Designing a minibinder for an SRPBCC domain-containing protein

The binder covers a surface where a helix meets the N-terminal strand of its target, an SRPBCC domain-containing protein from Bacteroidota. Aromatic, aliphatic and charged side chains all lie there. Every structure and binding outcome described here is computed, not measured.

Target sequence: MAGIFHNFPIRASSNSVFETITTPKGLDLWWTKSSSGKSGAGELFQFDFGPDYQWTAILSEYIPNEAVEWTMQEADQDWTGTKVGFRLKQNDRVTDVQFYHMGWKSENEHFRTSNFCWAMYLRILKRYLEFGETVGYEDRLNT

Starting binder, 71 residues: QKTESELASLIFTFMQLMPIDYVKENKEEFYEAIKEFIKKGSDWGILYEQLGKFFEKNPELKEDFLKFLKR

Predicted complex (target, then binder):
Amino acid sequence: MAGIFHNFPIRASSNSVFETITTPKGLDLWWTKSSSGKSGAGELFQFDFGPDYQWTAILSEYIPNEAVEWTMQEADQDWTGTKVGFRLKQNDRVTDVQFYHMGWKSENEHFRTSNFCWAMYLRILKRYLEFGETVGYEDRLNT
Amino acid sequence: QKTESELASLIFTFMQLMPIDYVKENKEEFYEAIKEFIKKGSDWGILYEQLGKFFEKNPELKEDFLKFLKR
Repeated sequence: MAGIFHNFPIRASSNSVFETITTPKGLDLWWTKSSSGKSGAGELFQFDFGPDYQWTAILSEYIPNEAVEWTMQEADQDWTGTKVGFRLKQNDRVTDVQFYHMGWKSENEHFRTSNFCWAMYLRILKRYLEFGETVGYEDRLNT
Repeated sequence: QKTESELASLIFTFMQLMPIDYVKENKEEFYEAIKEFIKKGSDWGILYEQLGKFFEKNPELKEDFLKFLKR
């Protein structure tokens, strides 16, 4: 089993980071084109990434301001069953973010592409929280 | 020792933290190295070599990268 890991600081509170990475409105700012889902362990999220990319995930872990994890349900074959999650630790005015995408069966081309794409999306998350910058969905991988 | 995938993750994470002006100065070289890594998978050294060329122009960032690797 393989995993993607991105660990980096965001100059924002863990509450602000957590809200932006766990709510549909927040997810749509940096990752999804649109999304839906409710807070709470076991809840189903729907993620829209454009035509033919209507994915779902189960919120498999939810600890306010500290941790969140989705287990991918309906997605690309190599994403299905993988876990996408965050661990947050605030120290003063900075939140240390530990991002992971684990449970990959192999380190295929899509794994390596996903690794790079996650870095680009997480950069947008960081700049939104630190500077209020937004990037429209169609432009996020060109920044 | 880190795996090739873990090293790629560290390189990509560090790139997201770089000032945008430095990335723009060398974006074509970085994108070509990224495409090669994505396609070949086992030769993360291409990414590291392109970072080396970038650090020749921006030596202060090399020290930052080395500190980042120790995290």

Each variant is made from, and compared with, the incumbent, the best design so far. Residues belong to the binder unless identified as the target's.

1. Q: What follows from histidine in place of Ser5 and glutamine in place of Met18? A: The variant ranks far lower, with no reliable binding pose. Ser5 hydrogen-bonds to target Glu107 and rests against target Phe111, while the Met18 backbone bonds to target Arg123. Either mutation could be responsible.

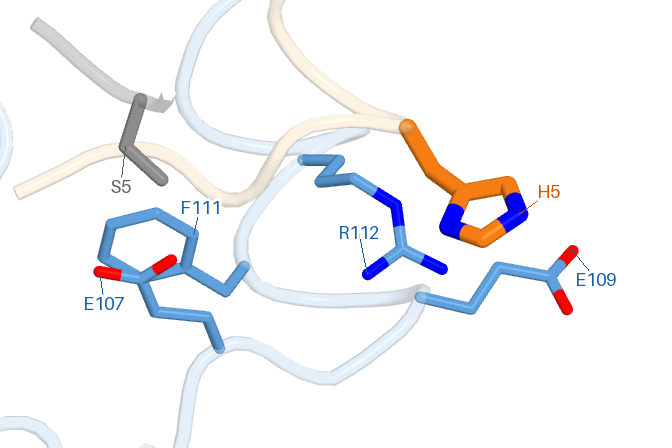
Histidine in place of Ser5, overlaid on the earlier pose near target Glu107 and Phe111, with the old side chain gray, the new orange and target residues blue. The close-ups each come from a single predicted structure, whose polar contacts are dashed; some don't hold up in repeat predictions, and the text doesn't count them.

2. Q: How does asparagine in place of Ser9 fare? A: It is predicted to impair binding, and the pose becomes uncertain. Ser9, in helix 1, hydrogen-bonds to target Asn115. Asparagine can form such bonds too, but may be too large here.

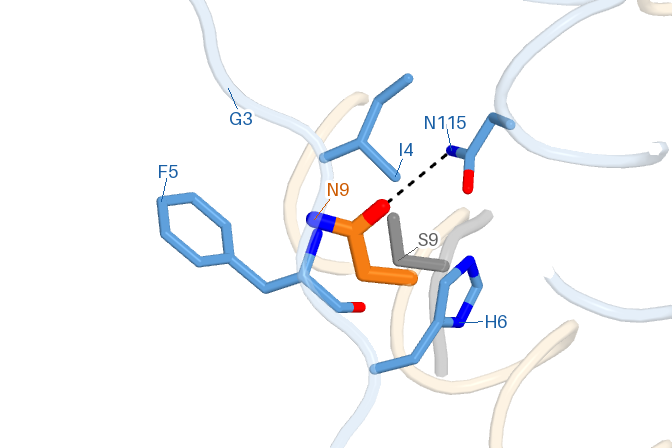
Asparagine in place of Ser9, near target His6 and Asn115.

3. Q: What about serine in place of Thr3, isoleucine in place of Met15 and phenylalanine in place of Gln16? A: Together they rank higher and are carried forward. Neither Ser3 nor Ile15 holds a steady contact. Gln16 met only target Arg123, whereas Phe16 lies against target Phe116, Ala119, Met120 and Arg123. Leu17 also trades target Lys126 for target His6, Phe8 and Leu122. Covering this largely nonpolar patch plausibly helps, though no mutation is isolated.

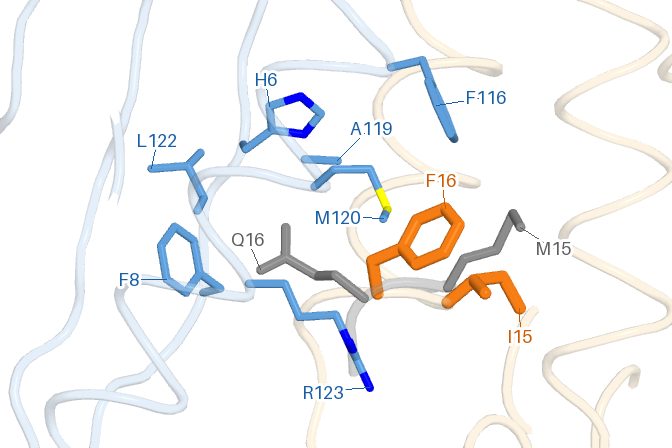
Phenylalanine in place of Gln16 and isoleucine in place of Met15, with target Phe116, Ala119, Met120 and Arg123.

4. Q: What does arginine in place of Phe12 do? A: It is expected to reduce affinity sharply, and no dependable pose emerges. Phe12, in helix 1, sits against target Asn115 and Phe116. A flexible, charged side chain is probably a poor substitute for a ring there.

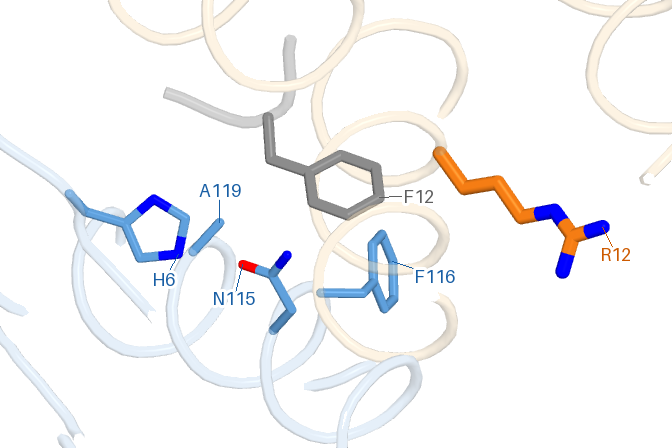
Arginine in place of Phe12, overlaid on the earlier pose near target Asn115 and Phe116.

5. Q: And tyrosine in place of Pro19? A: This ranks much worse and cannot be placed with confidence. Pro19 has no steady target contact, so lost contacts offer no explanation. Its rigidity may shape the loop after helix 1.

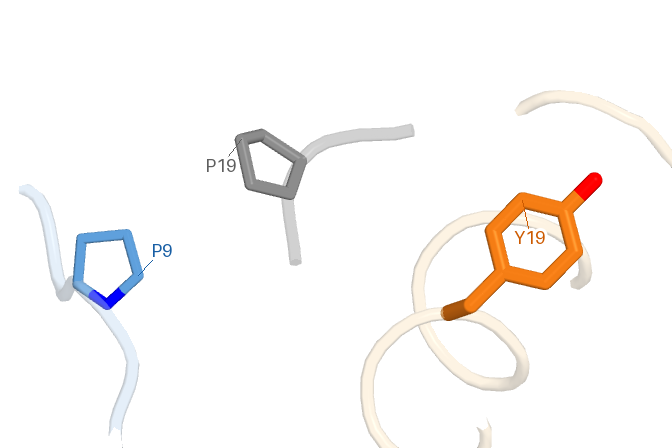
Tyrosine in place of Pro19, overlaid on the earlier pose near target Pro9.

6. Q: What comes of isoleucine in place of Met18? A: The ranking is about the same, and Met18 stays. In the incumbent this loop residue touches target Phe8 and Pro9, while isoleucine reaches only Phe8. Keeping one nonpolar contact with the strand seems sufficient.

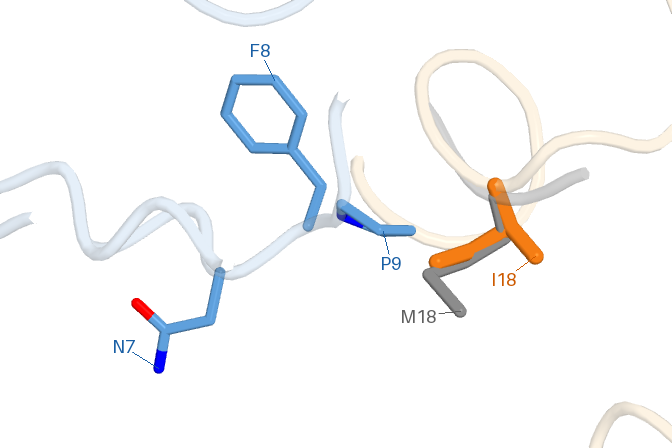
Isoleucine in place of Met18, beside target Phe8 and Pro9.

7. Q: How does serine in place of Tyr31 compare? A: It is predicted to improve binding greatly and joins the incumbent. Tyr31, in helix 2, only grazes target Thr143, and serine makes no lasting contact. Elsewhere, Trp44 gains contact with target Asn115. Removing the ring may let the binder settle differently, but the contacts hardly explain so large a gain.

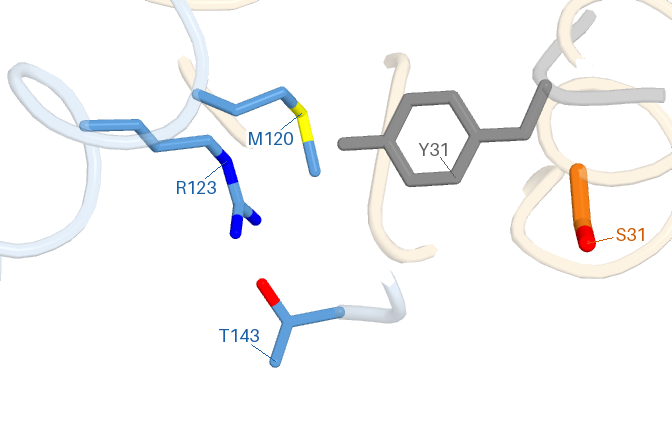
Serine in place of Tyr31, with target Met120, Arg123 and Thr143.

8. Q: What happens with leucine in place of Val23, aspartate in place of Ser42 and phenylalanine in place of Asp43? A: The variant ranks far worse. Position 23 stays off the interface. Ser42 hydrogen-bonds to target Arg112 and Thr113, and aspartate keeps neither bond. Phe43 leans on target Arg112, which Asp43 only brushed, but the pose shifts and Trp44 leaves target Asn115. Disturbing this loop may be the cost.

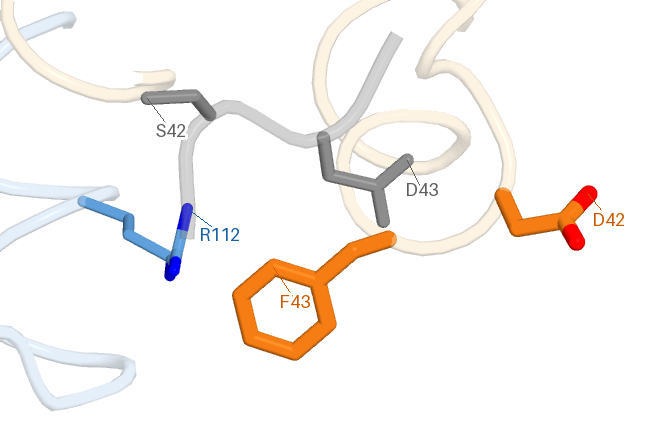
Aspartate in place of Ser42 and phenylalanine in place of Asp43 near target Arg112, with the old binder overlaid on the new pose.

9. Q: What is the effect of phenylalanine in place of Ser31? A: It is expected to reduce affinity, so serine stays. The ring reaches target Met120 and Thr143, which serine does not, and Ile38 picks up target Thr113. These added contacts do not explain the decline, though bulk here may hinder the fit in this design.

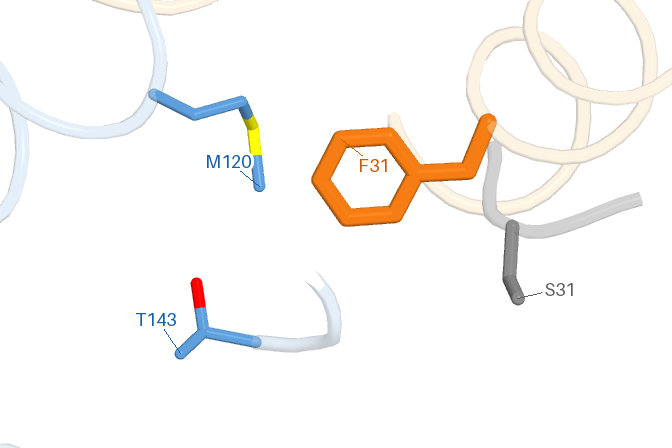
Phenylalanine in place of Ser31, beside target Met120 and Thr143.

10. Q: What about lysine in place of Ser5, serine in place of Thr13 and leucine in place of Phe16? A: The combination ranks much lower. Lys5 forms a salt bridge with target Glu107 but loses target Phe111, and Ser13 keeps the hydrogen bond to target His6. Leu16 exchanges target Phe116 and Met120 for target Phe8 and Leu122. The pose shifts, drawing Leu17 off target His6, Leu122 and Arg123. The salt bridge apparently cannot offset this rearrangement.

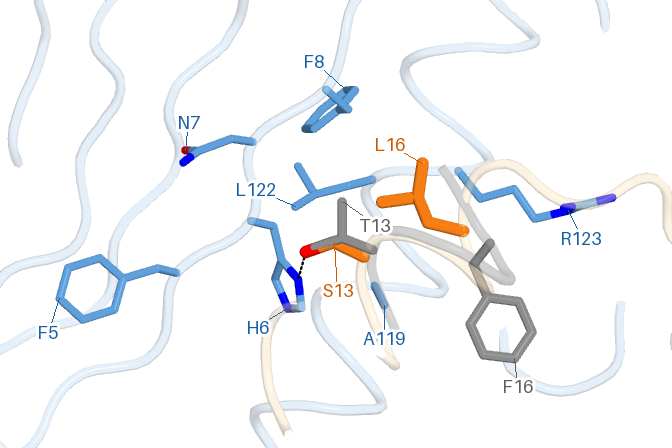
Leucine in place of Phe16 and serine in place of Thr13, with target His6, Phe8, Ala119, Leu122 and Arg123.

11. Q: How do glutamine in place of Phe16 and glutamine in place of Lys24 fare? A: They are predicted to impair binding severely, leaving no trustworthy pose. Lys24 has no steady target contact, so losing the ring against target Phe116, Ala119, Met120 and Arg123 is the likelier cause, although both mutations could contribute.

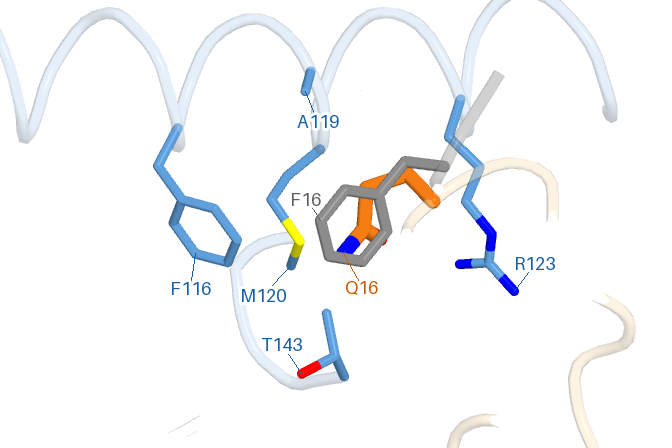
Glutamine in place of Phe16, with target Phe116, Ala119, Met120 and Arg123.

12. Q: What follows from phenylalanine in place of Ser5 and alanine in place of Val23? A: This pair ranks far lower. Phe5 touches target Ile4, Phe111, Arg112 and Asn115 but cannot hydrogen-bond to target Glu107. Gly41 and Ser42 lose their hydrogen bonds to the target, and Lys27 nears the like-charged target Arg123. The ring may crowd the site, or Ala23, away from the target, may loosen the fold.

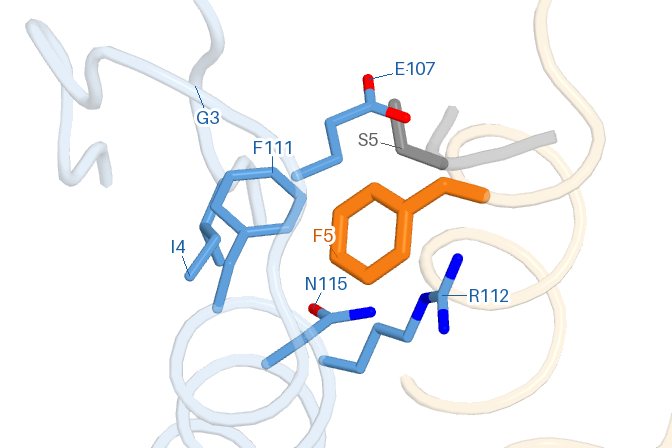
Phenylalanine in place of Ser5, among target Ile4, Glu107, Phe111, Arg112 and Asn115.

13. Q: And aspartate in place of Phe12 with tryptophan in place of Phe16? A: A large drop in affinity is expected, and the pose is unresolved. Both original rings contact target Phe116. Aspartate would put a charge against that nonpolar surface, and tryptophan may be too bulky, but their effects cannot be separated.

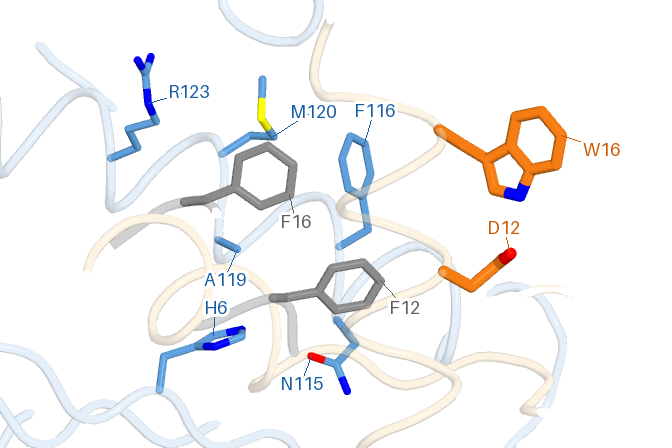
Aspartate in place of Phe12 and tryptophan in place of Phe16, overlaid on the earlier pose near target Asn115, Phe116 and Met120.

14. Q: What comes of phenylalanine in place of Ser31 with valine in place of Leu47? A: The variant ranks better and becomes the incumbent. Neither position holds a steady target contact, before or after. Asp43 gains a salt bridge with target Arg112, and Ile46 takes over from Ile34 against target Phe116. Gly41 and Ser42 lose backbone bonds to target Arg112, and Glu4 nears the like-charged target Glu107. Since Phe31 alone ranked lower, Val47 in helix 3 makes the difference in this pairing, perhaps by letting the helices repack.

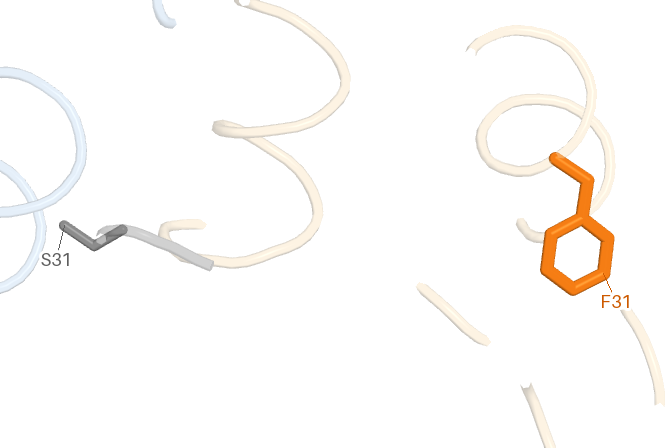
Phenylalanine in place of Ser31, with the old binder overlaid on the new pose and no target residue close enough to draw.

15. Q: What does tyrosine in place of Ser9 do? A: It ranks much worse, with no convincing pose. Tyrosine keeps a hydroxyl but holds it much farther out than the serine that bonds to target Asn115. As with asparagine, limited room is a likely reason.

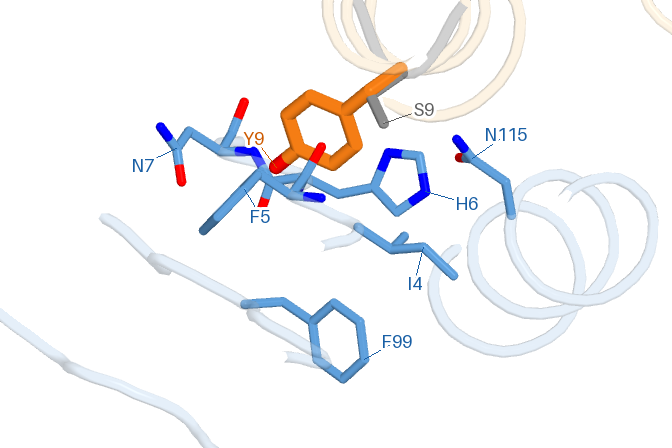
Tyrosine in place of Ser9, overlaid on the earlier pose near target Ile4, His6 and Asn115.

16. Q: How do leucine in place of Phe12 and methionine in place of Phe16 compare? A: They are predicted to impair binding heavily. Leu12 still meets target Asn115 and Phe116, but Met16 loses target Phe116. The pose shifts, breaking the Asp43 salt bridge and parting Trp44 from target Asn115. Nonpolar character alone seems insufficient, and one or both flat rings may be needed.

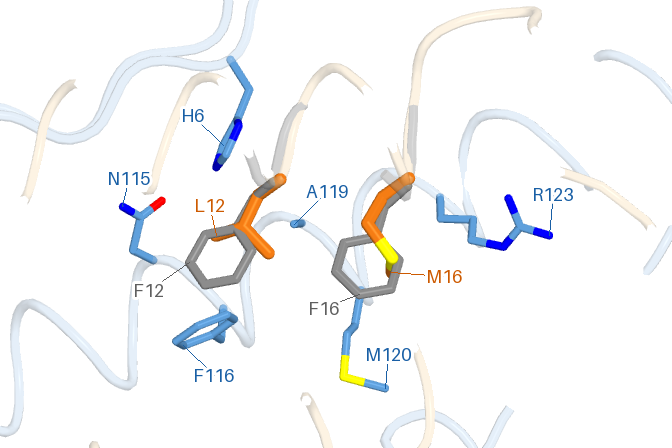
Leucine in place of Phe12 and methionine in place of Phe16, with target Asn115, Phe116, Ala119, Met120 and Arg123.

17. Q: What happens with arginine in place of Leu17? A: The variant ranks far lower and lacks a reliable pose. Leu17 nestles among target His6, Phe8, Leu122 and Arg123, between strand and helix. Arginine would probably bury a positive charge beside another.

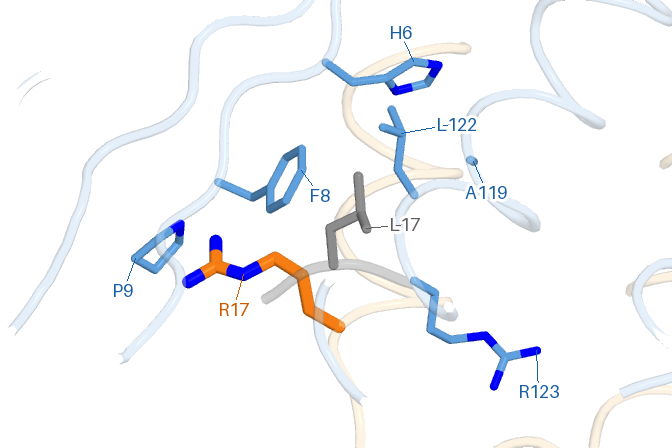
Arginine in place of Leu17, overlaid on the earlier pose near target His6, Phe8, Leu122 and Arg123.

The best design overall is variant 14, carrying Ser3, Ile15, Phe16, Phe31 and Val47. It ranks far higher than the start, and its interface is predicted with confidence.

Final binder: QKSESELASLIFTFIFLMPIDYVKENKEEFFEAIKEFIKKGSDWGIVYEQLGKFFEKNPELKEDFLKFLKR

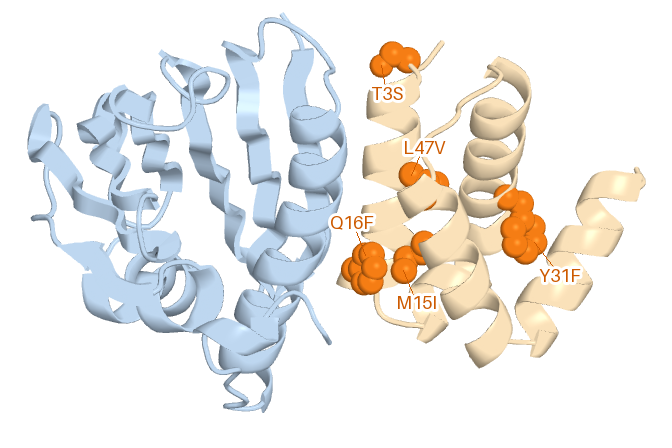
The final complex, with the target pale blue, the binder pale orange and side chains that differ from the start as orange spheres.

The predictions favor a nonpolar center on helix 1: Phe12 and Phe16 against target Phe116 and its neighbors, and Leu17 between the target's strand and helix. Methionine or isoleucine at 18 covers target Phe8. Small hydroxyl side chains supply hydrogen bonds, from Ser5, Ser9 and Thr13 to target Glu107, Asn115 and His6 respectively. Asp43 pairs with target Arg112, Trp44 lies against target Phe111, Arg112 and Asn115, and Ile46 and Gln50 meet target Phe116.

The predictions argue against charge at 12 or 17, larger side chains at 9 and probably 5, and tyrosine at 19. They favor Phe31 when Val47 accompanies it, so positions off the interface matter too, and extra contacts do not guarantee a higher rank.